# Antibody Fv design against a Fusarium sambucinum protein

An aspartate, beside a glycine in a tight turn between two strands, was the most distinctive residue of this site. The target was a protein, or possibly one domain of it, from the Fusarium sambucinum species complex, listed as "Chromosome 3, complete genome". Every structure and every verdict on binding here was computed, not measured.

Target sequence: MPTTSGTVSSFDGGNKITATFVVDGVQCTFNGSFDPPVGDFNSYDAKLDYSDIKQLTTQREFRGKVSSQNLIIDTNNGAKITSHSDKPISPVSQFSGRGSWEHS

Starting Fv: VH: EVQLVESGGGLVQPGGSLRLSCAASGFTISSYNMVWVRQAPGKGLEWVAFIAGSGPRTYYADTMKGRFTISRDNSKNTLYLQMNSLRAEDTAVYYCTRLDDKTLILDVWGQGTLVTVSS VL: DIQMTQSPSSLSASVGDRVTITCSASSSVKNVYWYQQKPGKSPKPWIYRTSNLASGVPSRFSGSGSGTDFTLTISSLQPEDFATYYCQHQTLLSRTFGQGTKVEIK

In silico complex, binder last:
């Protein structure tokens, strides 16, 4: 199962996510919204796990959970983002959302 | 100095096989994604094959799929392109090139090696 | 695969001219990459992610565009700029070059 490192940021009051990874020489950016909002944070040691590069395309729903500084996001088609944030993430322990992948 | 040097080109008959080599120096080949690009005489650039820096992931242009195999030997710091079932339209200069991990452009190119497929 | 079509295929221009080369994608792409190639030489990286100049590229070069339409512009053509320029796109599923644009001295 391939894995790559990257970044995750939550911004706009914890309403929005941007996650960026380089996958096989292509920058893949996931932009979306949290529901409910999480707190603002940055993570510079995020990891993306995927089994097929087609998982990293188009719009995807996600679910996730937060425990202190650890974030886990699972997209509805099997990609997984795990990260350790620069500060404790609150106020929620579970969330969902929707976002989309762009390649550059 | 970062450098790529291709070898193994030559004249081959249709249906034949060739293995191209690309010796890398000044960097560790397993740290970078590597690409073969070809250019037929008087024509443009054509992407051929990709190999990931880590792991076994490879991708091929549709026209080469099933006939060409990209590989590397990390102990020799060398990239390979095995070409089978060669056709006249495979006649080209073959370039070994490195994908930069920050800019994502093909930043280092070898001088190329000519493959000629004719009877 | 996404097809990349460059226009014009070739052009003749004088030193000092403003030159614009276009690159059109058959489907929307996020970014394009440009390479310069002189006769008998290997290509060189020129512009990455649409608008960023590669190391050593003179500031008279610029890149722009979005969606399906992208350009490389030389604000004042110099003798060393006579070359063929290639655009390229890359996604996880598609990596193709345009056919090239040859820039010649008039």
């Amino acid at each position: 199962m391939p894995t790559t490192s990257g970044t995750v940021s939550s911004f706009d009051g914890g309403n929005k996510i941007t996650a960026t990874f380089v996958v096989d020489g292509v920058q893949c950016t996931f932009n979306g919204s949290f529901d409910p909002p999480v707190g603002d944070f940055n993570s510079y040691d995020a990891k993306l796990d995927y089994s097929d590069i087609k998982q990293l395309t188009t719009q995807r729903e996600f679910r996730g959970k937060v425990s202190s500084q650890n974030l886990i996001i699972d997209t509805n088609n099997g990609a997984k983002i795990t990260s350790h944030s620069d500060k404790p993430i609150s106020p929620v322990s579970q969330f969902s959302g929707r976002g989309s992948w762009e390649h550059s | 100095e970062v450098q790529l040097v291709e070898s193994g080109g030559g004249l081959v008959q249709p249906g034949g096989s060739l293995r191209l080599s690309c010796a890398a120096s000044g960097f560790t080949i397993s740290s970078y994604n590597m690409v073969w690009v070809r250019q037929a005489p008087g024509k443009g650039l054509e992407w051929v094959a990709f190999i990931a820096g880590s792991g076994p992931r490879t991708y091929y242009a549709d026209t080469m799929k099933g006939r060409f195999t990209i590989s590397r030997d990390n102990s020799k710091n060398t990239l390979y392109l095995q070409m089978n079932s060669l056709r006249a339209e495979d006649t080209a200069v073959y370039y070994c090139t490195r994908l930069d991990d920050k800019t994502l452009i093909l930043d280092v190119w070898g001088q190329g090696t000519l493959v000629t497929v004719s009877s | 695969d996404i097809q990349m079509t460059q226009s014009p295929s070739s052009l003749s221009a004088s030193v000092g001219d403003r030159v614009t080369i276009t690159c059109s994608a058959s489907s929307s792409v996020k970014n394009v990459y440009w390479y310069q190639q002189k006769p008998g030489k290997s290509p060189k990286p020129w512009i990455y992610r649409t608008s960023n100049l590669a190391s050593g590229v003179p500031s008279r070069f610029s890149g722009s565009g979005s969606g399906t339409d992208f350009t490389l512009t030389i604000s004042s053509l110099q003798p060393e700029d006579f070359a063929t320029y290639y655009c390229q796109h890359q996604t996880l599923l598609s990596r193709t070059f345009g056919q090239g644009t040859k820039v010649e001295i008039k």

HC and LC mark the binder's heavy and light chain residues, numbered sequentially along each chain; unprefixed residues are the target's. Each round changed the template, the best design up to that point.

Round 1. LC T91D put an acid in CDR-L3. The threonine had no known partners, since the starting Fv could not be placed reliably on the target. The variant was predicted to perform worse than the template. Its placement was also uncertain, so contacts offered no explanation.

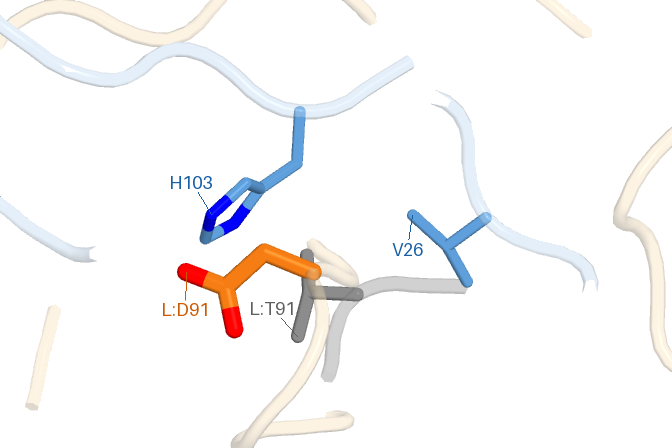
LC T91D near V26 and H103, with the old side chain gray, the new one orange and target residues blue. These views use one predicted model apiece and draw its polar contacts as dashes; the text goes by what most predictions agree on, which may be fewer bonds.

Round 2. HC L99T made a CDR-H3 leucine, its contacts unknown, smaller and more polar. Following this change, modelled binding was weaker. No dependable pose emerged to show why.

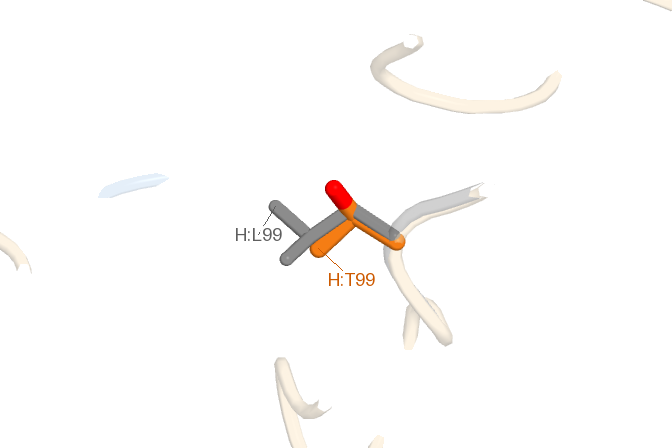
HC L99T, with the old binder laid onto the new pose and no target residue close enough to draw.

Round 3. HC R57F swapped a CDR-H2 arginine with no assigned partner for an aromatic ring. Set against the template, the variant was a weaker predicted binder. Losing the charge may have mattered, but the pose remained unsettled.

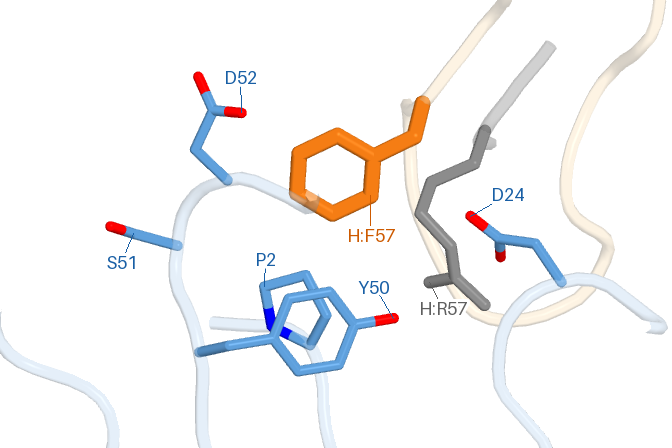
HC R57F with P2, D24, Y50, S51 and D52.

Round 4. LC T91R gave the still unplaced CDR-L3 position a long, basic side chain. In the prediction it performed about on par with the template. Its contacts could not be defined, and it was not kept.

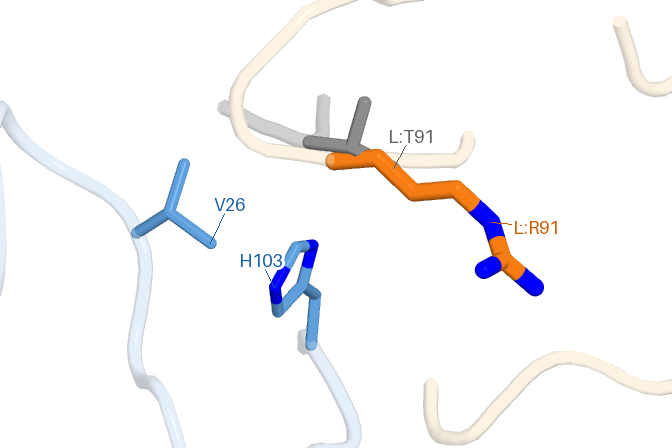
LC T91R with V26 and H103.

Round 5. LC L92V/R95G shortened one CDR-L3 side chain and removed another, neither with established contacts. The Fv was then expected to bind more weakly. Glycine may have loosened the loop, though neither change was isolated and the pose was unreliable.

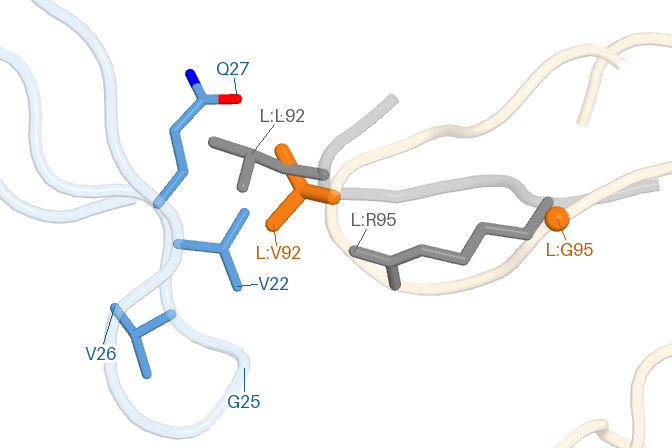
LC L92V/R95G with V22, G25, V26 and Q27, the old binder laid onto the new pose.

Round 6. HC N33Q/LC T91I lengthened a CDR-H1 amide and removed a CDR-L3 hydroxyl, both without known partners. The variant was a weaker computed binder than the template. It found no trustworthy orientation, leaving the cause open.

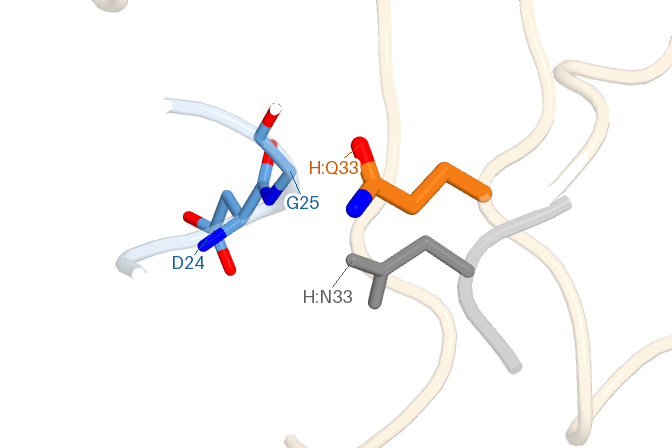
HC N33Q with D24 and G25.

Round 7. HC L104E/LC L93I replaced leucines in CDR-H3 and CDR-L3 whose contacts were undetermined. The pair was predicted to perform worse than the template. With the pose still in doubt, neither the new charge nor the altered branching could be singled out.

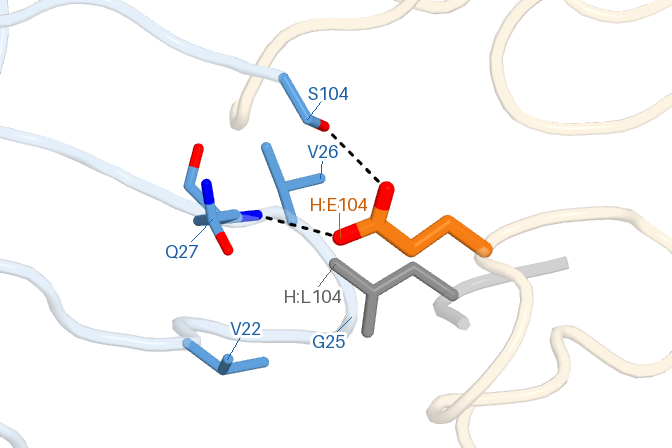
HC L104E with V22, G25, V26, Q27 and S104.

Round 8. LC L93F exchanged the same unplaced CDR-L3 leucine for phenylalanine. Following this change, the Fv was predicted to bind more strongly, and it became the template. A defined pose appeared, with the ring against I53 and K54 of a helix, plus T57 and H103. The broad, flat side chain probably covered this patch better than leucine could.

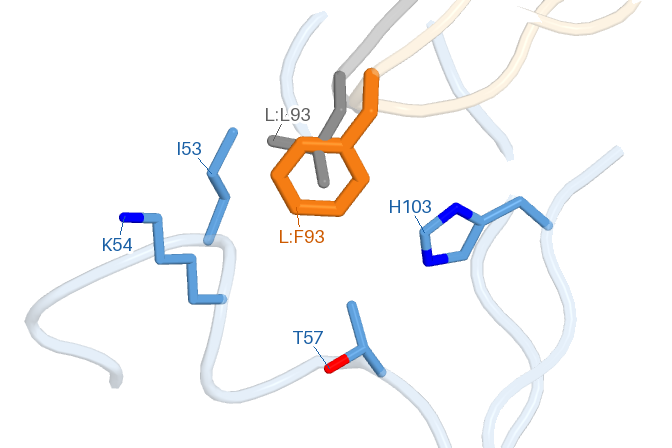
LC L93F with I53, K54, T57 and H103.

Round 9. HC R57T/LC T91D changed an arginine that lay against D24 in a salt bridge and a threonine that rested on H103. Set against the template, this was a weaker modelled binder. HC T57 only grazed D24. LC D91 still met H103, but the backbone hydrogen bond from LC L92 to H103 was gone. Either lost interaction could have contributed.

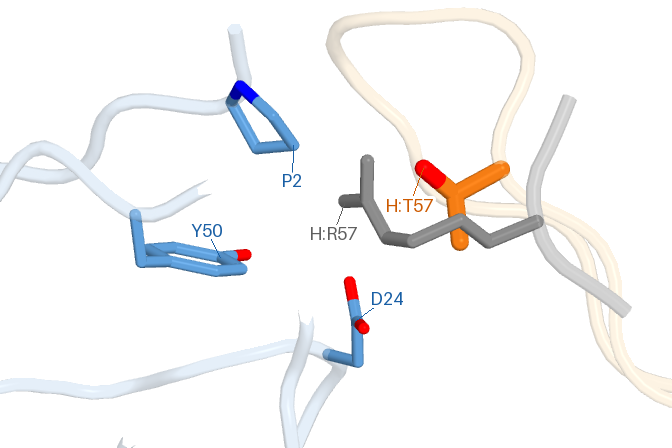
HC R57T with P2, D24 and Y50.

Round 10. HC L104F enlarged a CDR-H3 leucine that sat on G25. The variant performed worse than the template in the prediction. The ring met V22 and Q27 instead, suggesting that it fitted the tight turn less well than leucine.

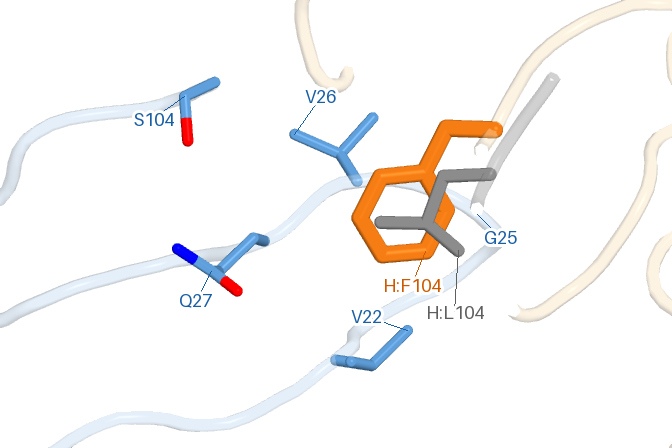
HC L104F with V22, G25, V26, Q27 and S104.

Round 11. LC Q90K replaced a CDR-L3 glutamine that only brushed G25, V26 and S104. Computed binding became stronger, and the change joined the template. Lysine hydrogen-bonded to the G25 backbone and lay against S104, while HC L104 gained contact with V22 and LC Y33 with S104. Its extra reach probably brought a donor to the backbone carbonyl of the turn.

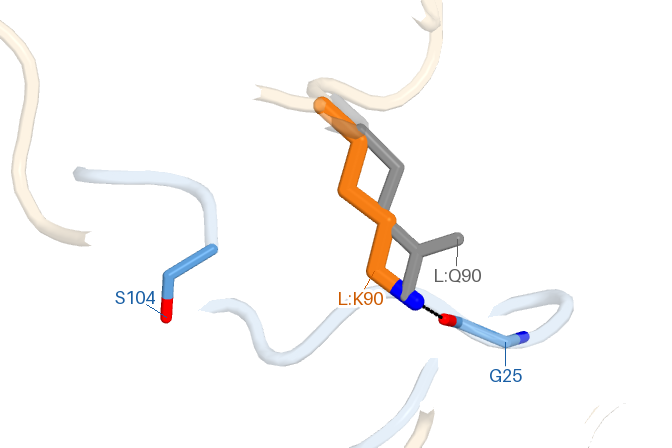
LC Q90K with G25 and S104.

Round 12. HC L104R/LC F93T changed the leucine lying on V22, G25 and Q27 and the ring covering I53, K54 and T57. The variant was a far weaker predicted binder than the template. Arginine contacted G25 and V26, threonine scarcely reached I53, and LC K90 lost its packing against S104. Giving up two hydrophobic side chains was the likely cause, though their shares were unknown.

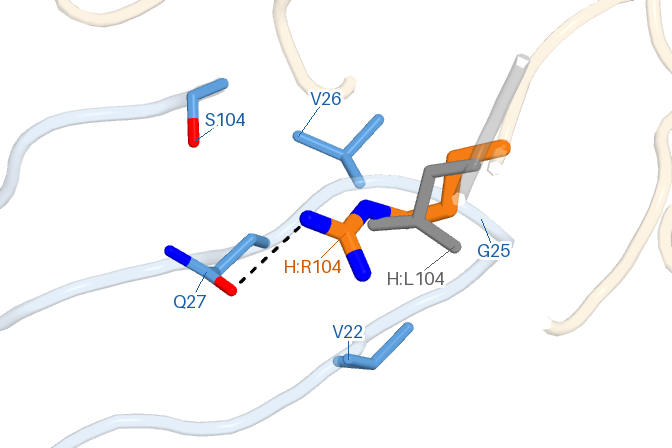
HC L104R with V22, G25, V26, Q27 and S104.

Round 13. LC K90R/F93L altered the lysine engaging G25 and S104 and the ring on I53, K54 and T57. The pair was modelled to perform far worse than the template. Arginine made only glancing contacts, without the G25 hydrogen bond; leucine kept just I53; and LC Y33 came off S104. Preserving charge and hydrophobicity was apparently not enough when both shapes changed.

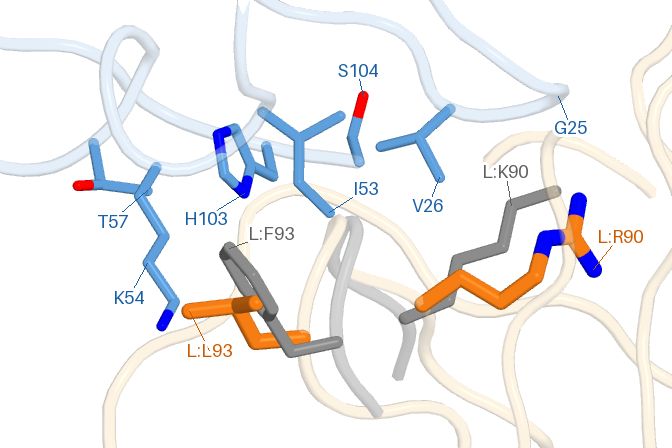
LC K90R/F93L with G25, V26, I53, K54, T57, H103 and S104.

Round 14. LC K90I changed only the lysine that bonded to G25 and leaned on S104. Afterward the Fv was expected to bind far more weakly. Isoleucine settled against V26, but its side chain could donate no hydrogen bond, suggesting that nonpolar contact was a poor substitute here.

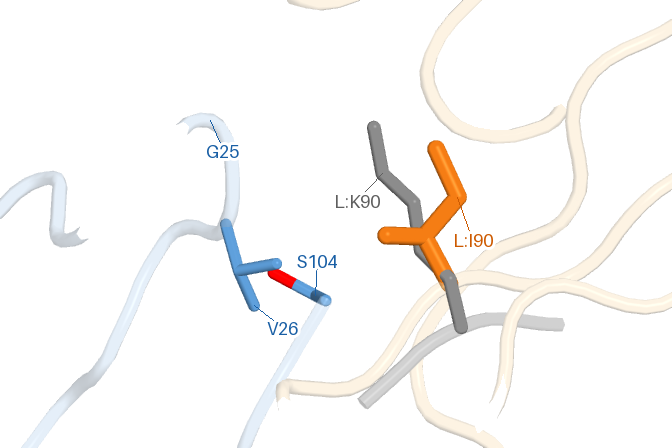
LC K90I with G25, V26 and S104.

Round 15. HC L99N put an amide in place of a CDR-H3 leucine resting on G25. Set against the template, it was a roughly equivalent predicted binder and was not kept. Asparagine hardly reached G25, so that contact seemed to matter little in this template. The loss with threonine in round 2 may have reflected its branching or the different background.

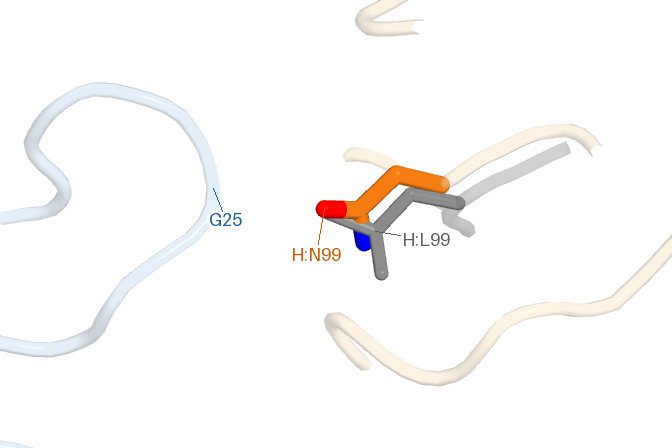
HC L99N with G25.

Round 16. HC F50V/LC R49L trimmed a CDR-H2 ring that pressed on D24 and replaced a CDR-L2 arginine that skimmed Q27 and S104. Following these changes, predicted binding was stronger, and both were kept. Valine had no lasting target contact, and leucine stayed as marginal as arginine had been. However, HC N33 and HC A52 now met D24, and HC R57 hydrogen-bonded to the target's Y50. Removing the ring may have let the aspartate settle closer, but neither change was tested alone.

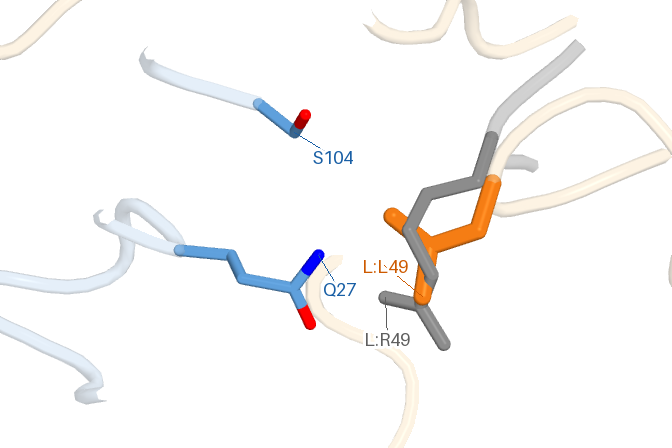
LC R49L with Q27 and S104.

The best design overall carried HC F50V and LC R49L/Q90K/L93F. It was predicted to bind far better than the starting Fv, with a confidently modelled interface.

Final Fv: VH: EVQLVESGGGLVQPGGSLRLSCAASGFTISSYNMVWVRQAPGKGLEWVAVIAGSGPRTYYADTMKGRFTISRDNSKNTLYLQMNSLRAEDTAVYYCTRLDDKTLILDVWGQGTLVTVSS VL: DIQMTQSPSSLSASVGDRVTITCSASSSVKNVYWYQQKPGKSPKPWIYLTSNLASGVPSRFSGSGSGTDFTLTISSLQPEDFATYYCQHKTLFSRTFGQGTKVEIK

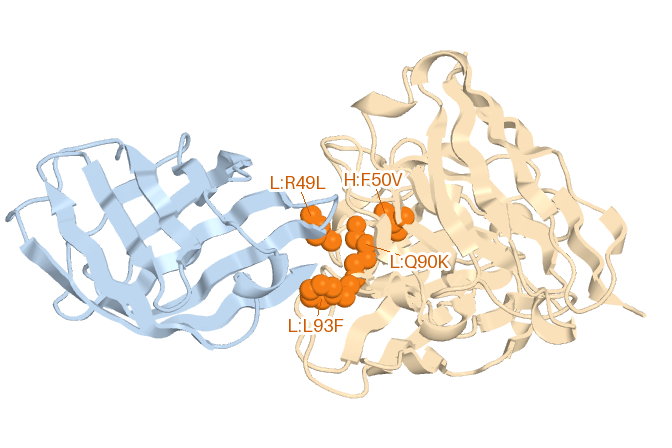
The final complex, with the target pale blue, the binder pale orange and side chains that differ from the start as orange spheres.

The predictions favored a binder that enclosed the D24–G25 turn and covered the nearby helix. The clearest preferences were phenylalanine at LC 93, spanning I53, K54 and T57, and lysine at LC 90, reaching the G25 backbone. D24 took a salt bridge from HC R57, a hydrogen bond from HC Y59 and another, to its backbone, from LC R95. Leucine suited HC 104, over V22, G25 and Q27, while LC L92 lay on V23, V26 and C28 and bonded through its backbone to H103. A smaller residue at HC 50 and a neutral one at LC 49 were favored as a pair.

The predictions disfavored isoleucine at LC 90, phenylalanine at HC 104, aspartate at LC 91 and loss of the HC 57 arginine. Arginine at LC 90, charge at HC 104 and smaller side chains at LC 93 also fared poorly, although those changes were only made in combination.